Tuning an antibody against a bacterial ArsR-type protein

The target is a bacterial HTH arsR-type domain-containing protein: MKKTASAFKAIGEPNRLKIVELLSSGEKCVCEIEAALDLPQNLVSHHLRVLREADLITVCCEAQWKHYSLNKKSINSLAKNLQNLTHKKCSNISPRKSCTL

The starting binder is an antibody Fv: VH: QVQLVQSGAEVKKPGESLKISCKGSGYSFRYLAIGWVRQKPGKGLEWVGIIALRSGITRYSPSFQGLVTFSADKSSSTAYLQWSSLQASDTAIYYCARLNTLTPSYAMDVWGQGTTVTVSS VL: QSVLTQPPSASGTPGQRVTISCSGGSSNIGSNYVNWYQQLPATAPKLLIYNTNQRPSGVSDRFSGSKSGTSASLAISGLQSVDEADYFCAARGVRGLRMLFGGGTKLTVL

Antibody residues carry HC or LC for heavy or light chain, numbered sequentially along each, and unprefixed residues belong to the target. All structures and binding outcomes here are computed predictions, with no experiment behind them.

The site centers on a helix bearing C31, E32, E34, A35 and A36. The heavy chain covers this helix, the loop at E27 and K28, and the strand at W65. The light chain meets the helix too, and follows the loop from D38 through P40 to Q41.

The first design combines HC Y106T with LC G96F and is predicted to be deleterious. HC Y106 originally rests against C31 and hydrogen-bonds to E34, while LC G96 grazes E34, L37 and L39. The variant cannot be placed reliably, so lost reach and crowding are only possible explanations.

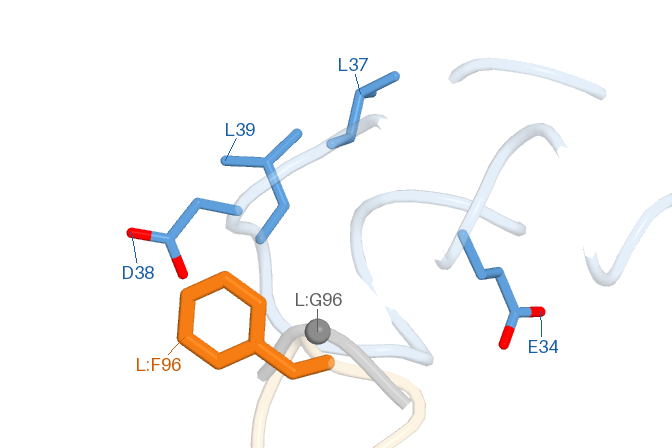
LC G96F overlaid on the earlier pose near E34, L37, D38 and L39, with old side chains gray, new ones orange and target residues blue. Here and below, any dashes link polar atoms that lie close in one sampled model; the description keeps to bonds found in a majority of the models.

With HC A52Y and HC I57V, predicted binding is weaker than at the start. Both original residues touch E32, and HC I57 also meets K28. The new pose is too uncertain to show which mutation matters.

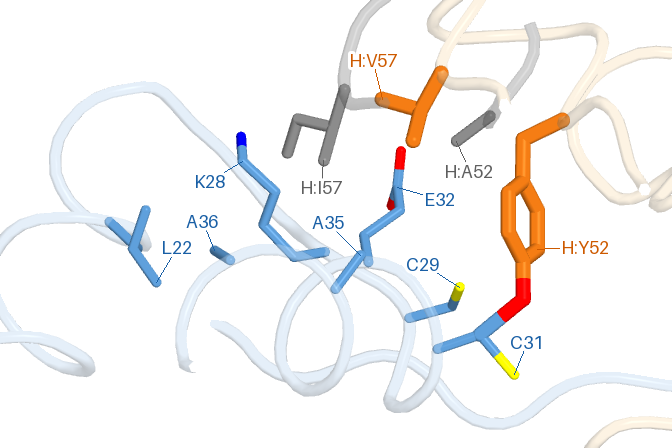
HC A52Y and HC I57V near K28, C31 and E32.

HC T103I with LC L97I is computed to be highly favorable and becomes the current lead. LC I97 keeps leucine's contacts with C31 and A35 and adds E34, so its branching may fit the helix better. HC 103 has no consistent contact before or after. Elsewhere, HC R30 gains packing against E62 and HC R59 a hydrogen bond to the A36 backbone. Neither mutation can be credited alone.

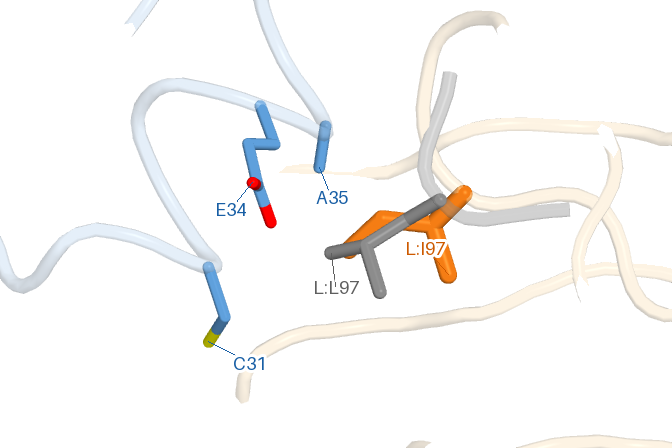
LC L97I beside C31, E34 and A35.

Adding HC R59W and LC V94E is predicted to be beneficial, and both carry forward. Tryptophan trades arginine's hydrogen bonds to the A35 and A36 backbone for one to D38, while still lying against A35 and D38. Its broad ring and NH donor may suit this partly nonpolar, partly acidic patch. LC 94 loses its backbone bond to Q41, and HC R30 and HC Y31 shed some contacts, but LC R95 gains packing against D38.

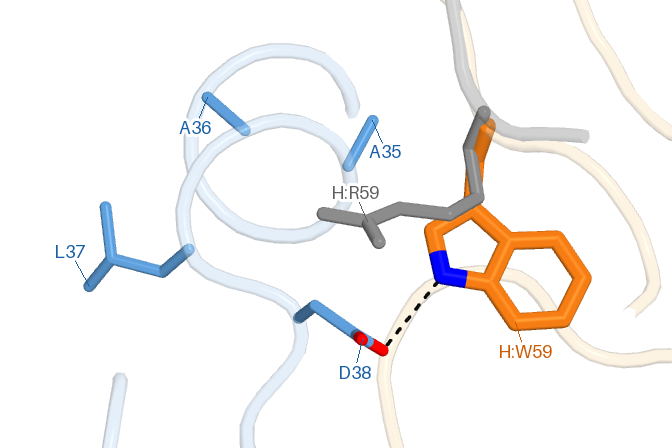
HC R59W beside A35, A36, L37 and D38.

LC R92H with LC G96E is far inferior by the score. In the current lead, LC R92 forms a salt bridge with E34 and a hydrogen bond with Q41, and LC G96 pairs backbone to backbone with L39. No dependable pose emerges, but removing positive charge and adding negative charge near E34 and D38 is plausibly costly.

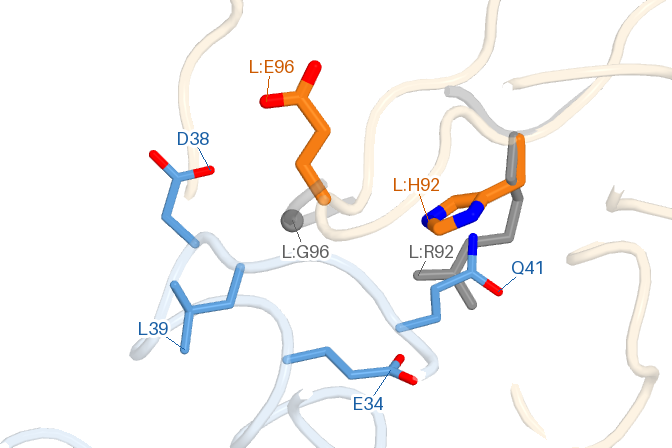
LC R92H and LC G96E overlaid on the earlier pose near E34, D38, L39 and Q41.

Predicted binding is much weaker with HC Y31V and HC R54Y. Valine still touches W65, but HC Y54 loses arginine's salt bridge to E32 and hydrogen bond to the E27 backbone. The LC R95 salt bridge to D38 also disappears, suggesting that charge pairing matters on this acidic surface.

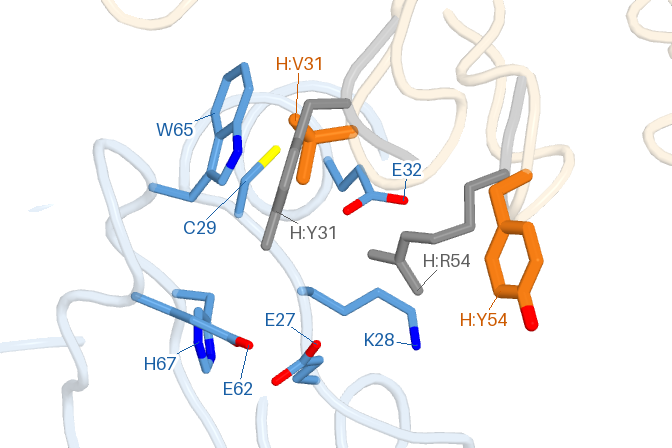
HC Y31V and HC R54Y near E27, E32 and W65.

The next design, HC R30Y with HC Y106F, is computed to be unfavorable. HC R30 gives up salt bridges to E27 and E62, with no lasting contact in return. Phenylalanine at HC 106 stays against C31 but loses E34, lacking the hydroxyl that bonded to it. Either loss could contribute.

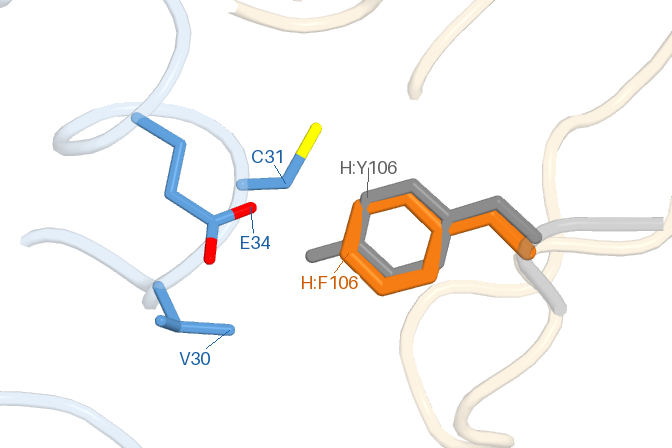
HC Y106F beside V30, C31 and E34.

HC W59Y and LC R95K together are predicted to be harmful. Tyrosine reproduces tryptophan's contacts, and lysine still lies along D38, L39 and P40, but without arginine's salt bridge to D38. That may be the cost, although HC I57 also loses contact with A36.

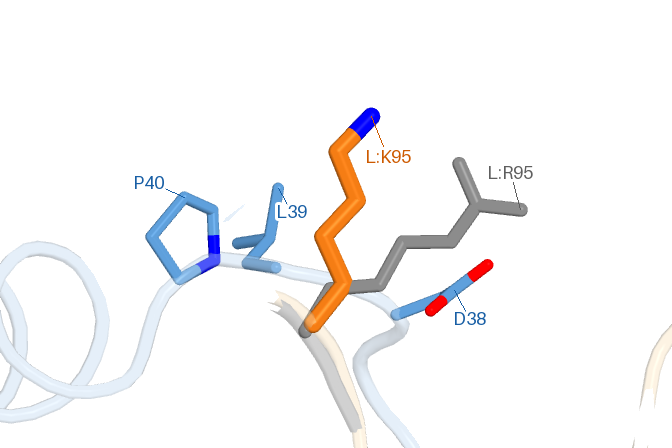
LC R95K beside D38, L39 and P40.

For HC A52F with HC L102G, predicted binding is stronger, making this the current lead. Phenylalanine extends alanine's contact with E32 to C31, perhaps filling space over the helix. Glycine surrenders most of leucine's packing against Q64 and W65, while neighboring HC T101 gains a hydrogen bond to W65, possibly through a more flexible loop. HC Y106 loses its packing against E34 but keeps the hydrogen bond.

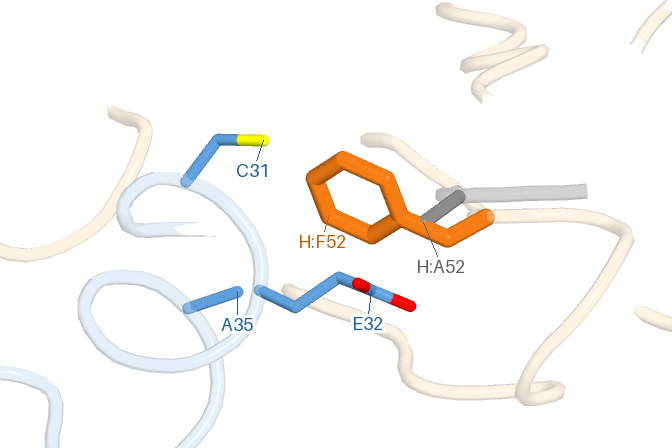
HC A52F beside C31, E32 and A35.

Pairing HC R54K with HC S55N gives a design that is inferior by the score. The salt bridge and hydrogen bond to E32 both survive, but asparagine loses serine's contact with K28, and LC I97 slips off E34. Side-chain shape seems to matter even when the polar bonds remain.

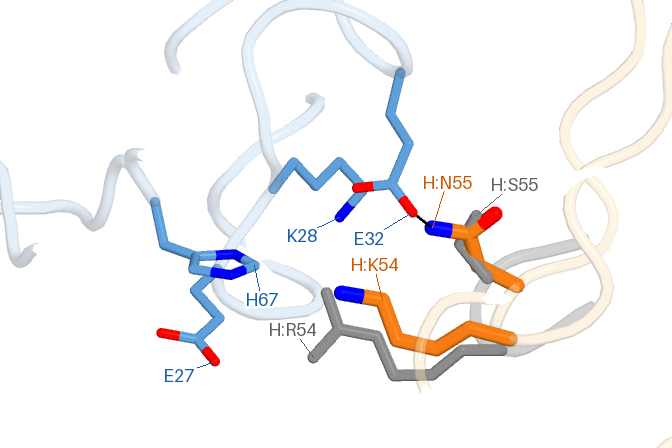
HC R54K and HC S55N near E27, K28 and E32.

HC Y31N plus HC I57K is predicted to be strongly deleterious. The antibody adopts a different pose: HC 31 moves from W65 to E34 and L39, and HC 57 leaves K28, E32, A35 and A36 for C31 and W65. Lysine may be poorly suited to a packing position beside the positive K28.

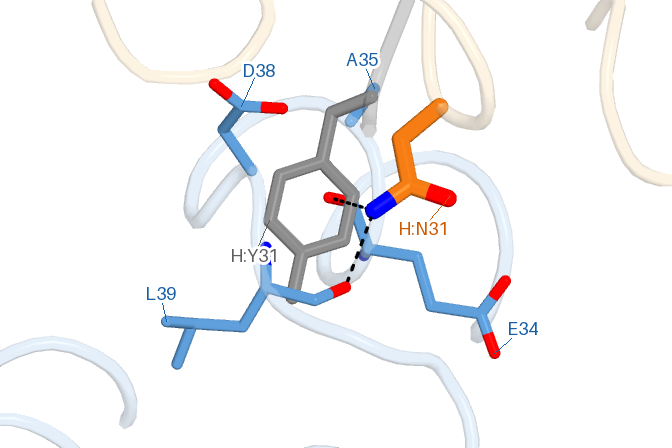
HC Y31N near E34, A35, D38 and L39, with the old binder overlaid on the new pose.

The combination of HC R30G and HC I57Y is computed to be very unfavorable. Glycine removes the salt bridges to E27 and E62. Tyrosine retains most of isoleucine's contacts, reaching L22 but leaving A35. Lost charge pairing, extra bulk or both could be responsible.

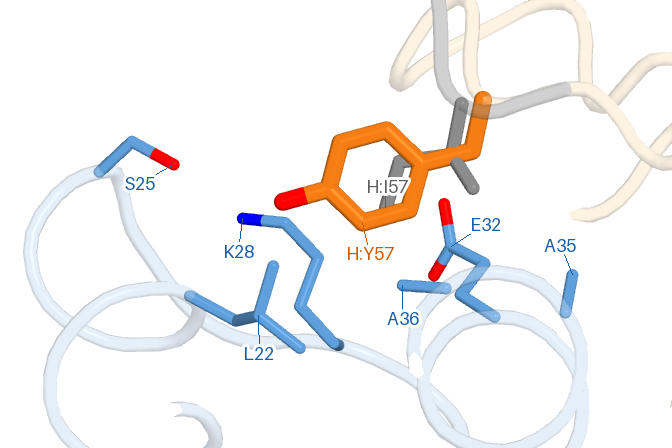
HC I57Y near L22, K28, E32, A35 and A36.

Predicted binding is weaker with HC S55N and HC T101V. Asparagine again keeps the bond to E32 and loses K28. Valine, similar in shape to threonine, still touches C31 but has no hydroxyl, and the hydrogen bond to W65 goes. Small hydroxyl-bearing residues may suit both positions.

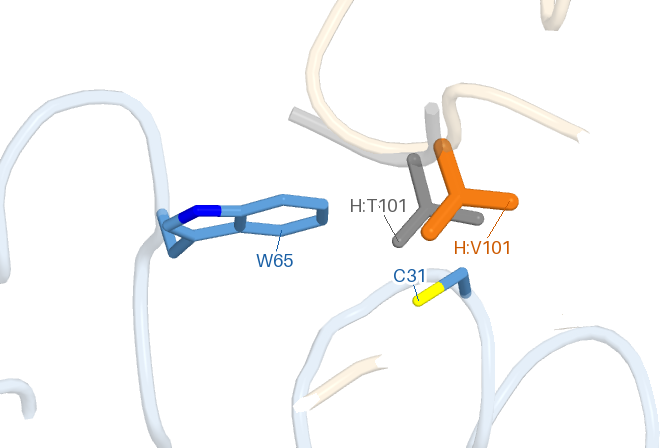
HC T101V beside C31 and W65.

HC I103S with LC I97H is predicted to be harmful. HC 103 only brushes Q64 in either form. Histidine keeps A35 and gains a hydrogen bond to D38, but abandons C31 and E34, suggesting that the new bond does not repay the lost packing on the helix.

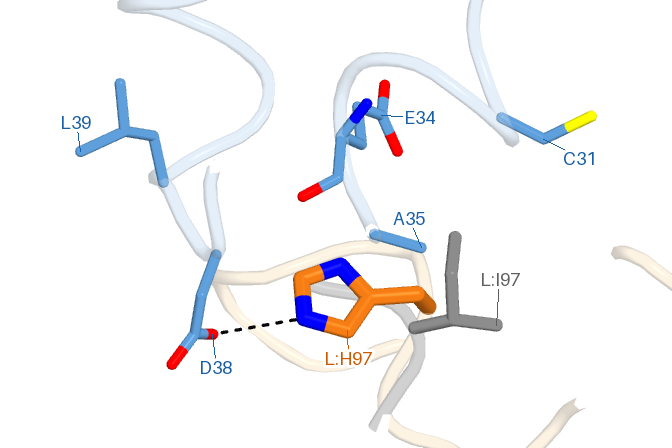
LC I97H near C31, E34, A35 and D38.

By the score, LC E94R with LC G96N is far inferior. LC 94 stays peripheral, while asparagine loses glycine's backbone bond to L39. Contacts with Q41 from LC N32, LC R92 and LC G93 are lost too, so the loop may need glycine to hold its shape.

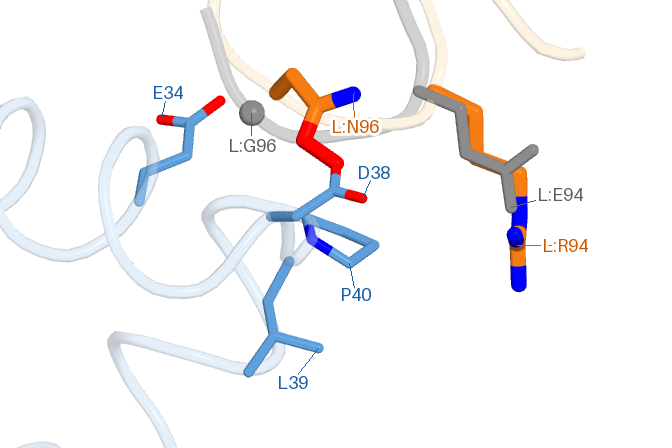
LC E94R and LC G96N near E34, D38, L39 and P40.

HC Y31M with HC W59L is predicted to be neutral, and the current lead stays. Methionine keeps W65 and adds C29, while leucine preserves the packing against A35 and D38 without the hydrogen bond. A new salt bridge from LC R98 to D38 may help offset that loss and reduced light-chain contact with Q41.

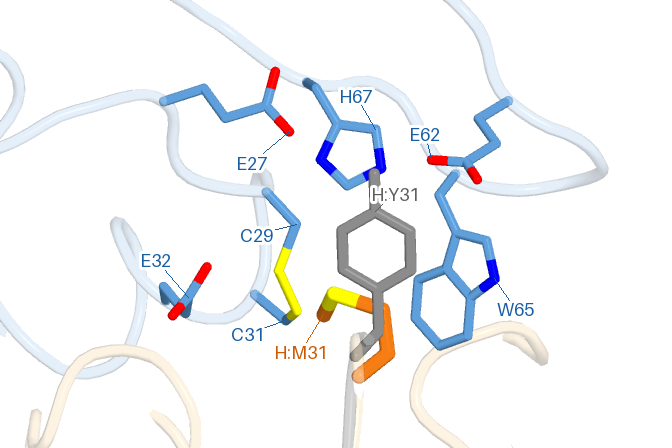
HC Y31M near E27, C29, W65 and H67.

Introducing HC R54D and LC G93L is computed to be unfavorable. Aspartate loses the salt bridge to E32 and probably repels it. LC 93 keeps its backbone bond to Q41, a residue that gains a hydrogen bond from LC E94 but loses one from LC R92.

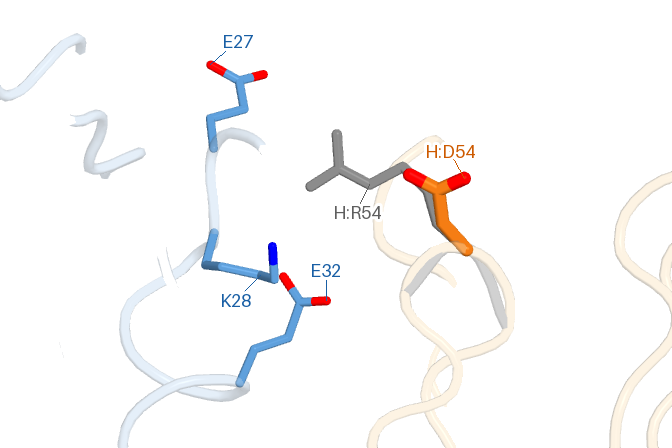
HC R54D near E27, K28 and E32.

With HC W59Y and LC I97W, predicted binding is much weaker. LC W97 keeps isoleucine's contacts and adds a bond to the C31 backbone, but HC Y59 now only skims A35 and D38. HC Y106 loses C31, and LC N32 and LC R92 lose their bonds to Q41. The large ring may displace its neighbors.

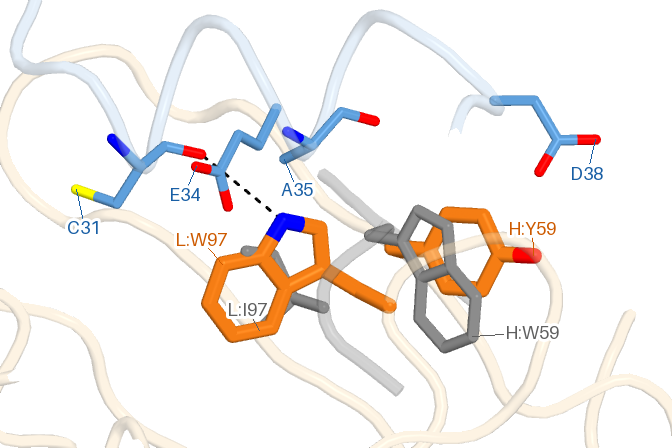
LC I97W and HC W59Y near C31, E34, A35 and D38.

The best design overall carries HC A52F, HC R59W, HC L102G, HC T103I, LC V94E and LC L97I. Its interface is confidently modelled, and predicted binding is much stronger than at the start. Its sequence is: VH: QVQLVQSGAEVKKPGESLKISCKGSGYSFRYLAIGWVRQKPGKGLEWVGIIFLRSGITWYSPSFQGLVTFSADKSSSTAYLQWSSLQASDTAIYYCARLNTGIPSYAMDVWGQGTTVTVSS VL: QSVLTQPPSASGTPGQRVTISCSGGSSNIGSNYVNWYQQLPATAPKLLIYNTNQRPSGVSDRFSGSKSGTSASLAISGLQSVDEADYFCAARGERGIRMLFGGGTKLTVL

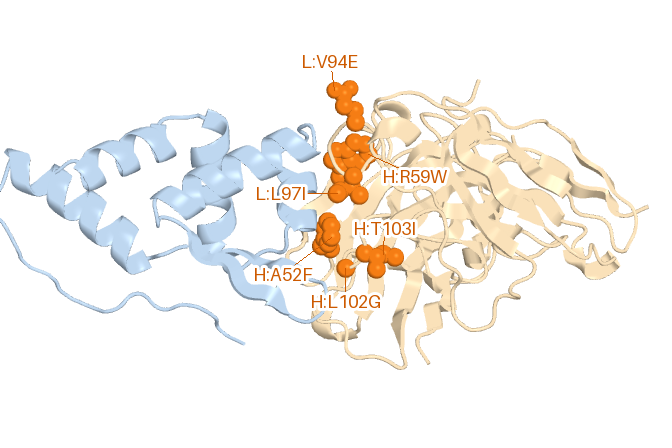
The final complex, with the target pale blue, the binder pale orange and side chains that differ from the start as orange spheres.

Because mutations come in pairs, preferences at single positions remain inferences. The predictions favor nonpolar packing over the helix, from HC F52, HC I57, HC W59 and the medium-sized LC I97, although leucine at HC 59 is tolerated alongside methionine at HC 31. Around this core, they favor arginines facing the target's acids: HC R30 at E27 and E62, HC R54 at E32, LC R92 at E34 and LC R95 along D38.

They also favor hydroxyl-bearing side chains at HC 55, HC 101 and HC 106, facing E32, W65 and E34 respectively, and glycine at LC 96, with the light chain's bonds to L39 and Q41 intact. They argue against replacing those arginines, putting charge at HC 57, or adding bulk at LC 96 or LC 97, even when the larger residue offers a new hydrogen bond.